A computed minibinder interface on a bacterial HEAT repeat domain-containing protein

The target's only tryptophan is the most distinctive residue of this site: a broad aromatic side chain on a helix, within reach of a partner. The target is a HEAT repeat domain-containing protein from Bacteria, and the sequence used may be one domain of it. The binder is a 72-residue minibinder that contacts the target with two helices. Every structure here is a computed model, and each change in binding is a structure prediction model's own judgement of that variant's interface, not a laboratory measurement.

Target sequence: MQIFQSEAELLQALDKHDALVRRCVDGTIGFWEFCEEYADFYAFHALDGHESDEEERALLEKHDSRIEPHRVISYEILGKVCSDEDARRKIYREAGRFGSARAVELLSRVDFGP

Starting binder sequence: SEEEEIAKKYRKEFKSLYEQIRDFANGNPRRLIVLFQALLRFDAARQQGDLEGMLKIVKEMAEALKKIEEEQ

Predicted starting complex, target first:
Amino acid sequence: MQIFQSEAELLQALDKHDALVRRCVDGTIGFWEFCEEYADFYAFHALDGHESDEEERALLEKHDSRIEPHRVISYEILGKVCSDEDARRKIYREAGRFGSARAVELLSRVDFGP
Amino acid sequence: SEEEEIAKKYRKEFKSLYEQIRDFANGNPRRLIVLFQALLRFDAARQQGDLEGMLKIVKEMAEALKKIEEEQ
């Protein structure tokens, strides 16, 4: 099955979501607005290739350097963020959770590869 | 395969529930966070081919939506 009908469609989706990350990092949009628009990208486009046919999987592999940052954001940042109120509580910090300010800082450090 | 078709069905059901709950969240950070955590748990189960895990999470989402609607 192909989720993207063409390489151009994949690249447009990546450009859009790369821009959302950049807008969040530079403060143009707030972190929670970013999350609302961004968070389902990696999962709902099945960018891991598990639902892709051989042709689409090859396409995803070709662009892995553009895709991998979004896996990191989804699982390592959005998967660990909590509300700003909870982030001030010791139990959440000791569990490795963080609020929006730390999340934005981590977004700014994501390696978008070569 | 039959397993792939079942997984696609559960993904479709999850996506529908996710979008409805997201709309009710209306930008609320605590609700968005719970929703994101469910999405990542679902996606992890899907990547592992864990159909029972996927269905369990779909059922949890359906229950969550029902509770939200009852509080309206």

The tryptophan is target W32. Near it on the target's helices lie C35, E36, A39, D40, A43 and F44, a strip that is partly greasy and partly acidic. Y75, L78 and G79 form another stretch, and the loop residues D48, H50 and E51 add charge and polarity at one edge. In the starting model, binder helix 1 places F14, K15 and Y18 against target F44, while binder R22 forms a salt bridge with target D40. On binder helix 2, P29 and I33 pack on target W32, F36 packs on C35 and A39, L39 on D40, A43 and F44, and L40 on Y75. Binder Q37 hydrogen-bonds to the backbone of target G79, D43 to Y75, and R46 forms salt bridges with D48 and E51.

The first candidate carries the mutations A25->S, at the end of binder helix 1, and N26->T, in the loop that follows. Together they are predicted to strengthen binding, and both are carried forward. Neither original residue has a steady target contact. S25 has none either, and T26 only grazes target E36. Elsewhere, binder Y18 gains a hydrogen bond to target D40, while R46 loses its salt bridge with E51 and Q47 loses contacts with D48 and H50. These mixed changes do not clearly explain the gain, and the pair cannot be separated.

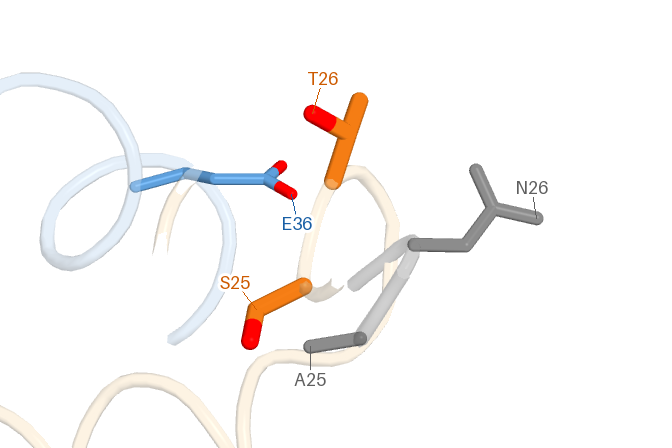
Close-up of N26->T and A25->S near target E36, with the old side chains in gray, the new ones in orange and the target in blue. Throughout, dashed lines are the polar contacts of just the one model drawn; the discussion ignores those that don't recur across predictions.

The next candidate is R22->V, on binder helix 1. It is predicted to destabilize the complex strongly, so the parent sequence is unchanged. In the parent, R22 forms a salt bridge with target D40. With V22 the model does not settle on a reliable placement, so no new contacts can be read. The likely reason is charge: valine cannot pair with an acidic residue.

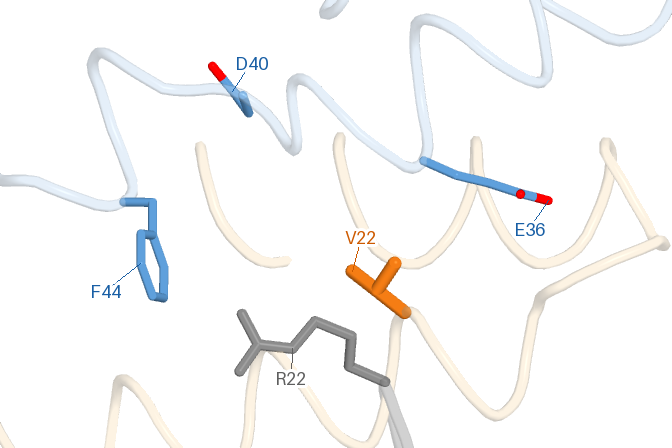
Close-up of R22->V, with target residues E36, D40 and F44.

Another candidate combines S25->N, at the end of helix 1, with L40->V, on binder helix 2. A large loss in binding is predicted, and neither mutation is kept. Position 25 has no steady target contact before or after. L40 packs on target Y75, whereas V40 only brushes G79. The binder also shifts, and the links from Y18 and R22 to target D40 disappear. The shorter valine may fill the space beside Y75 less well, though N25 could share the blame.

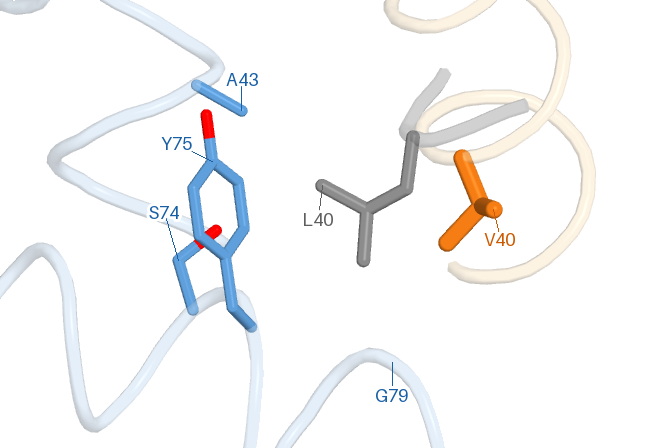
Close-up of L40->V, with target residues A43, S74, Y75 and G79.

E19->I, on helix 1, and L32->I, on helix 2, are tested together. This candidate is predicted to stabilize the complex, and both mutations enter the parent sequence. Residue 19 packs on target F44 before and after, and residue 32 likewise stays against E36. Binder K15 gains a salt bridge with target E51, while Q37 loses its hydrogen bond to the backbone of G79. Replacing a charged side chain with a greasy one beside aromatic F44 is a plausible source of the gain, but no variant isolates E19->I from L32->I.

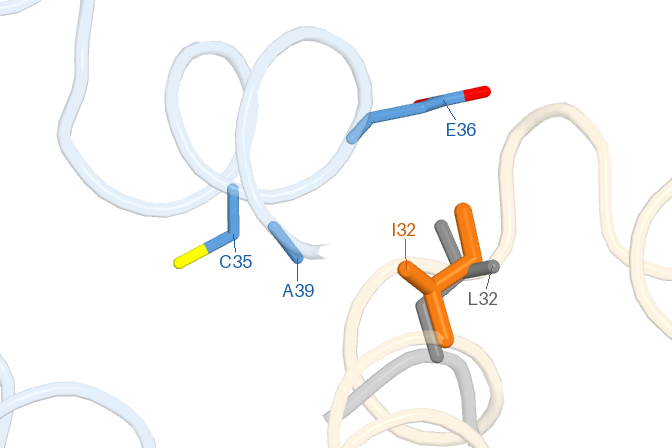
Close-up of L32->I, with target residues C35, E36 and A39.

Y18->F removes only a hydroxyl group from binder helix 1. The mutation is predicted to weaken binding greatly and is not retained. Y18 hydrogen-bonds to target D40 and packs on D40 and F44; F18 keeps only the packing on F44. The salt bridge between binder R22 and target D40 is lost as well. This suggests that a greasy ring alone is not enough beside an acidic residue.

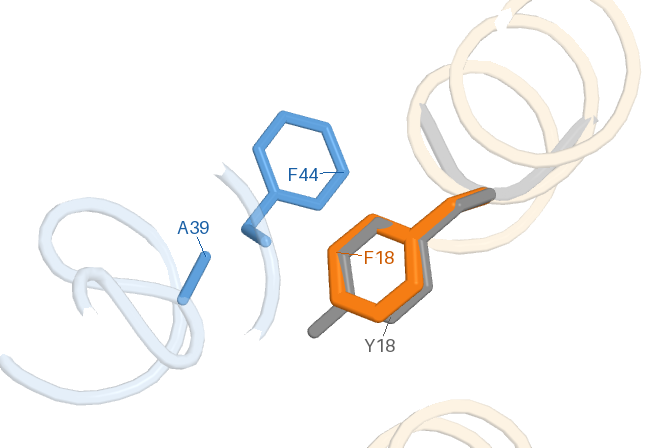
Close-up of Y18->F, with the old binder laid onto the new pose and target residues A39 and F44 drawn.

At the same position, Y18->H keeps an aromatic ring with polar atoms but changes its size and shape. Again the complex is predicted to be strongly destabilized, and the parent sequence stands. The model gives no dependable placement for this variant, so its contacts cannot be compared. Taken with the previous result, this suggests that tyrosine's particular pairing of a large ring with a hydroxyl matters here.

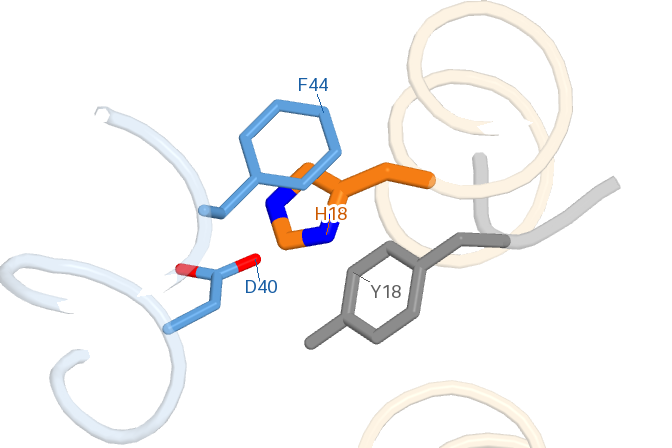
Close-up of Y18->H laid onto the earlier design's pose, with target residues D40 and F44.

K15->H and S25->K, both on binder helix 1, make up the next candidate. The predicted result is a large loss, and both are set aside. K15 packs on target F44, hydrogen-bonds to its backbone and forms a salt bridge with E51; H15 retains only the packing. K25 loses the faint touch that S25 makes on target E36. Histidine's weaker positive charge may explain the lost salt bridge, but the effects of the two mutations cannot be divided.

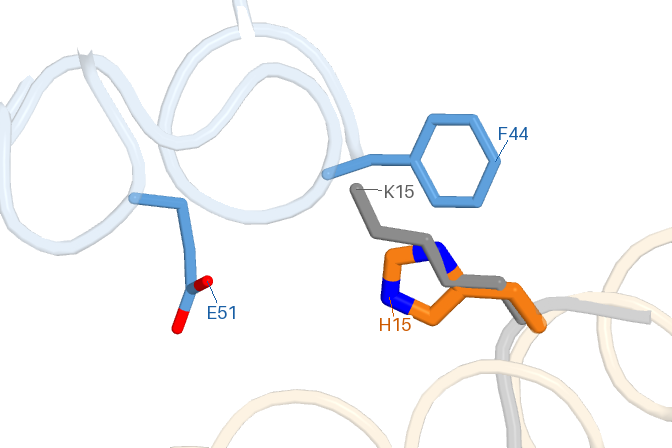
Close-up of K15->H, with target residues F44 and E51.

Two positions on binder helix 2 change in the candidate I32->S, D43->K. It is predicted to destabilize the complex strongly, and neither mutation is adopted. I32 packs on target E36, but S32 has no steady contact. D43 sits close to the like-charged target D48 and hydrogen-bonds to Y75. K43 instead forms a salt bridge with D48 and contacts A43, giving up Y75. Relieving the charge clash therefore does not rescue this pair, perhaps because the greasy contact at position 32 and the bond to Y75 are both gone.

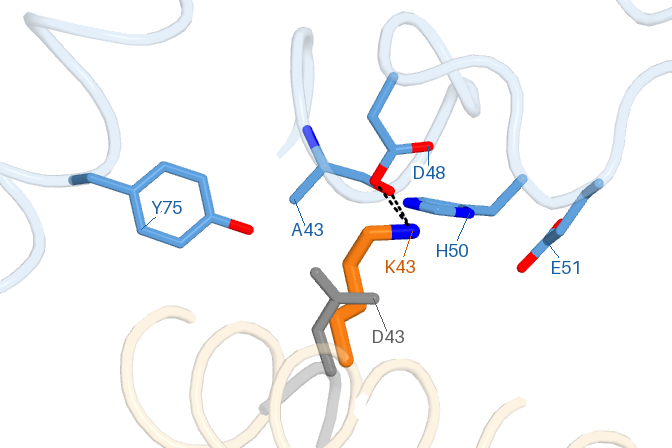
Close-up of D43->K, with target residues A43, D48, H50, E51 and Y75.

F36->E puts an acid in the middle of binder helix 2. It is predicted to weaken binding, and F36 stays. F36 packs on target A39, D40, S74 and L78, whereas E36 on the binder touches only D40, which carries the same charge. The salt bridges from binder R22 to target D40 and from K15 to E51 also vanish. Charge repulsion and lost greasy packing offer a simple explanation.

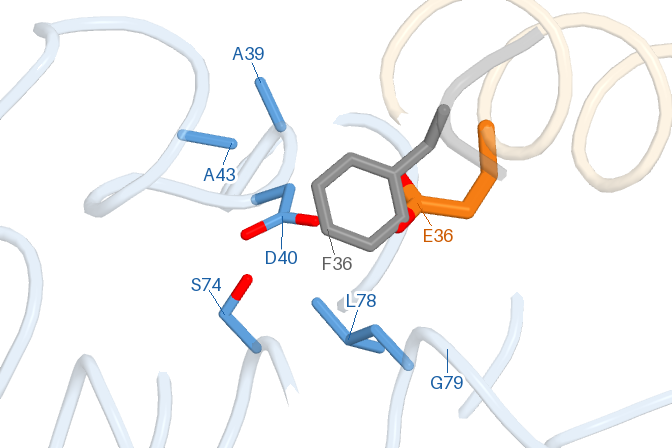
Close-up of F36->E, with target residues A39, D40, A43, S74, L78 and G79.

P29->L, at the start of binder helix 2, is combined with F36->L. The pair brings a predicted loss, and the parent sequence is kept. Residue 29 packs on target W32 in both models. At position 36, leucine keeps the contact with L78 but drops A39, D40 and S74, and the binder shifts. The smaller, non-aromatic side chain may cover less of this patch, although P29->L may also contribute.

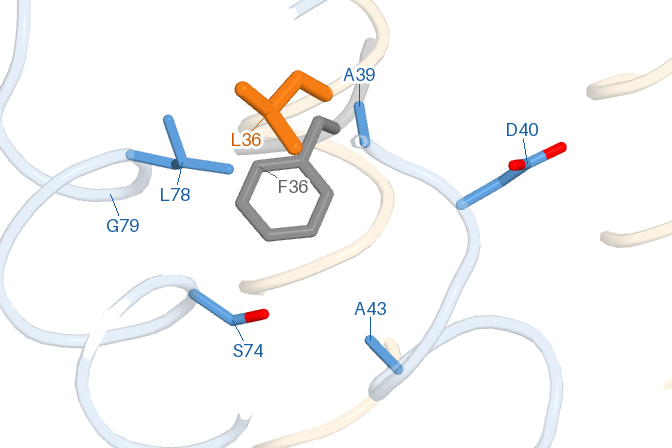
Close-up of F36->L, with target residues A39, D40, A43, S74, L78 and G79.

P29->Y is then joined by L39->I, also on binder helix 2. This candidate is predicted to leave binding essentially unchanged, and it does not replace the parent. Y29 still packs on target W32, and I39 still packs on A43 and F44 while adding D40. Both swaps preserve the main local contacts, which fits the flat outcome.

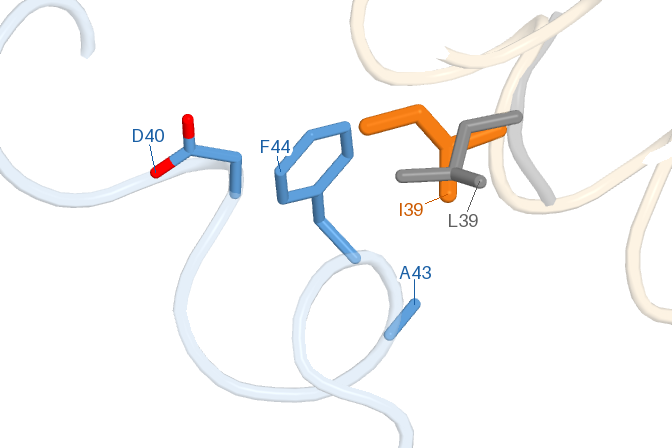
Close-up of L39->I, with target residues D40, A43 and F44.

The candidate with R30->Y and Q37->N, both on helix 2, is predicted to weaken binding and is not carried forward. R30 packs on target S83 and forms a salt bridge with E85; Y30 has no steady contact. Q37 hydrogen-bonds to the backbone of target L78 and V81 and packs on G79, while N37 only skims that region. Asparagine has the same amide group on a shorter side chain, so reach may be the problem, but the change at position 30 clouds the reading.

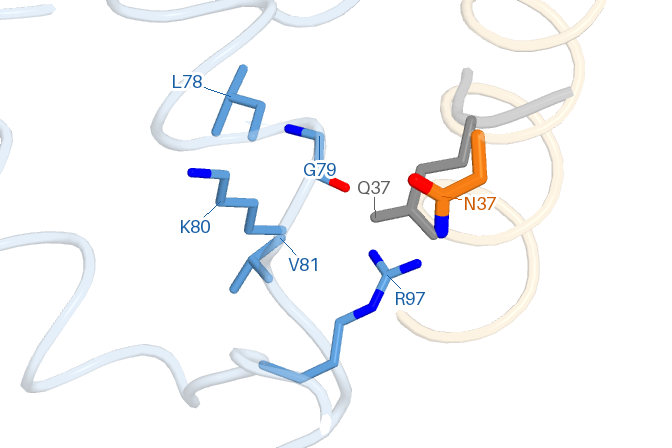
Close-up of Q37->N, with target residues L78, G79, K80, V81 and R97.

Q37->L tests position 37 alone. The complex is predicted to be strongly destabilized, so Q37 remains. Leucine loses the hydrogen bonds to the backbone of target L78 and V81 and makes only slight contact with G79. The pose shifts, and binder R22 and K15 lose their salt bridges. Leucine is similar in size to glutamine but cannot hydrogen-bond through its side chain, which points to polarity as the missing feature.

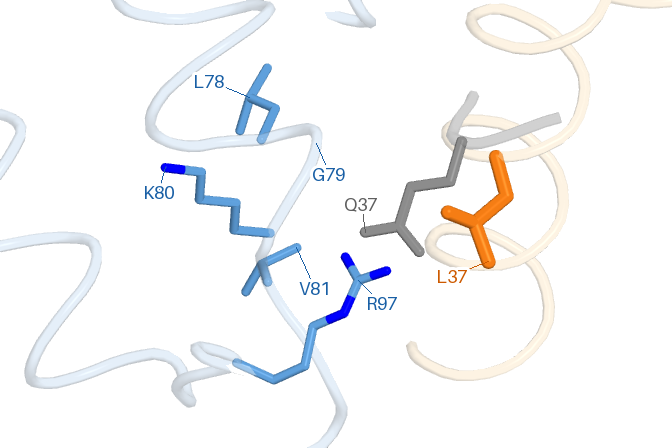
Close-up of Q37->L, with target residues L78, G79, K80, V81 and R97.

F36->W returns to the middle of helix 2 with a larger aromatic side chain. A large predicted loss follows, and the parent sequence does not change. W36 leaves A39, D40, S74 and L78 and packs instead on target F31, W32, C35 and V81. Binder K15 also loses its salt bridge with E51. The bulkier ring probably does not fit where phenylalanine sits.

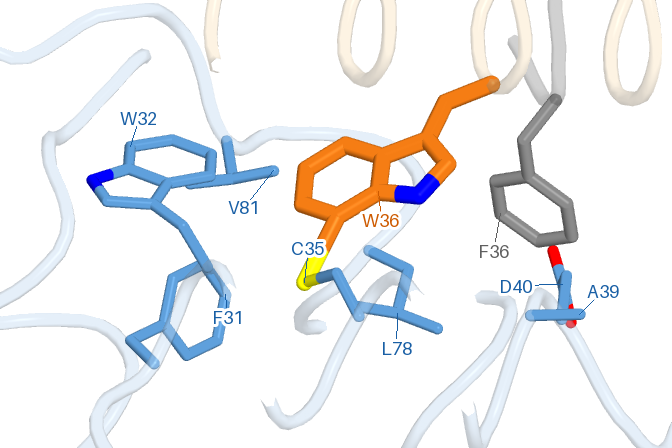
Close-up of F36->W, with target residues F31, W32, C35, A39, D40, L78 and V81.

L39->Y places an aromatic, polar-tipped side chain on helix 2. On its own, this mutation is predicted to strengthen binding, and it joins the parent sequence. L39 packs on target A43 and F44, while Y39 packs on A43 only. Elsewhere, binder R22 gains a hydrogen bond to the backbone of E36, I33 reaches L78 and F36 reaches A43, but K15 loses its packing on F44 and its salt bridge with E51. The direct contacts of Y39 do not account for the gain.

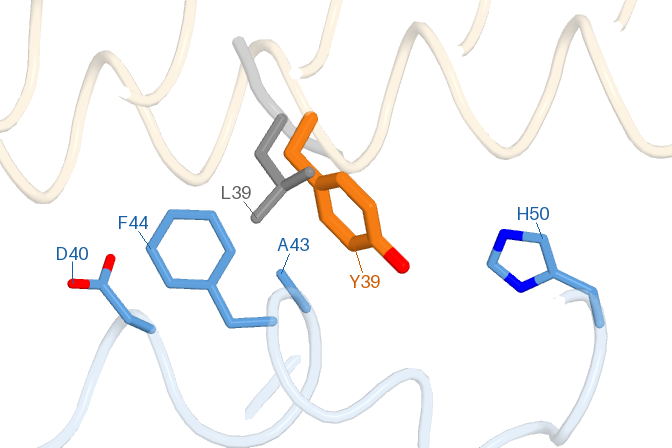
Close-up of L39->Y, with target residues D40, A43, F44 and H50.

R30->L trades a long charged side chain for a greasy one near the start of helix 2. The predicted binding is about the same, and R30 is kept. Both residues pack on target W32 and S83. In this parent model R30 has no salt bridge to lose, which may be why the swap is neutral.

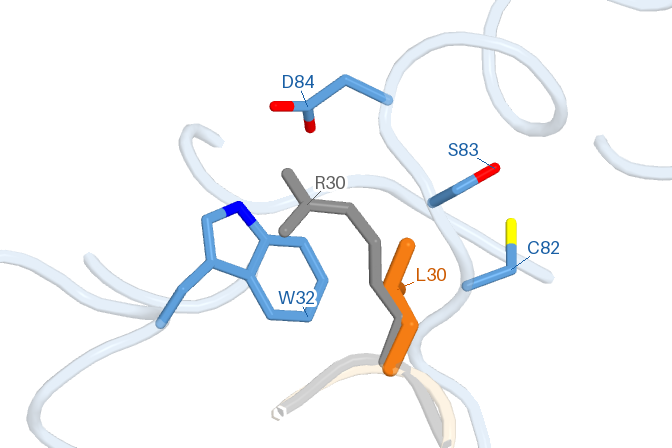
Close-up of R30->L, with target residues W32, C82, S83 and D84.

D43->H, further along helix 2, removes the acid facing target D48. It is predicted to weaken binding greatly, and the parent sequence stays in place. D43 hydrogen-bonds to target Y75; H43 bonds to D48 and packs on H50 instead. K15 regains its salt bridge with E51, yet this does not offset the loss. As with D43->K, the bond to Y75 disappears, so that link may matter more than easing the repulsion from D48.

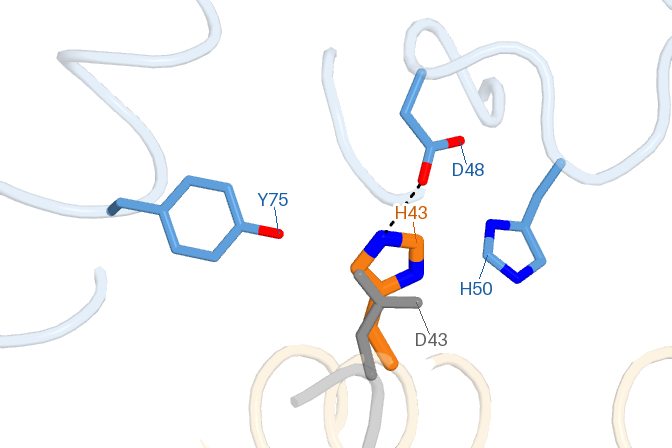
Close-up of D43->H, with target residues D48, H50 and Y75.

The best design overall is therefore the parent carrying E19->I, A25->S, N26->T, L32->I and L39->Y. It shows a large predicted gain over the starting binder, and the model places its interface with confidence. Binder Y18 and R22 both engage target D40, F36 packs on A39, A43, S74 and L78, and Q37 hydrogen-bonds to R97 as well as to the backbone of L78 and V81.

Best binder sequence: SEEEEIAKKYRKEFKSLYIQIRDFSTGNPRRIIVLFQAYLRFDAARQQGDLEGMLKIVKEMAEALKKIEEEQ

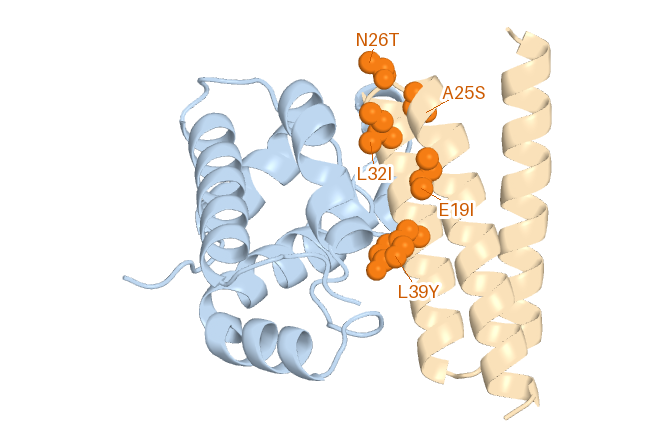
The whole final complex, with the target in pale blue, the binder in pale orange and the side chains that differ from the start as orange spheres.

Overall, the predictions favor a binder that matches this target's mix of greasy and acidic surface. Beside target D40 and F44, they favor tyrosine at binder position 18, since neither phenylalanine nor histidine substitutes for it, and a positive charge at position 22, where valine fails. Against A39, S74 and L78, position 36 favors phenylalanine: glutamate and tryptophan both lose on their own, and leucine loses alongside P29->L. Position 37 calls for a side chain that can hydrogen-bond to the backbone around L78 and V81. Leucine fails there alone, and the shorter asparagine fares poorly in a pair. Position 43 favors aspartate, which keeps its bond to Y75 despite the nearby D48; histidine fails alone, and lysine fails together with I32->S.

Other positions carry more doubt. Leucine at position 40 looks well suited to Y75, and a greasy residue at position 32 to E36, but both rest on paired mutations. Isoleucine at position 19 suits F44 in the model, though its share of the gain is unknown. Position 39 accepts leucine or, in a pair, isoleucine, and is predicted to do best with tyrosine. Next to W32, position 30 tolerates arginine or leucine, and position 29 tolerates proline or, in a neutral pair, tyrosine. What the predictions advise against is removing the charge at position 22, placing an acid at position 36, or giving up the polar contacts made by positions 18, 37 and 43.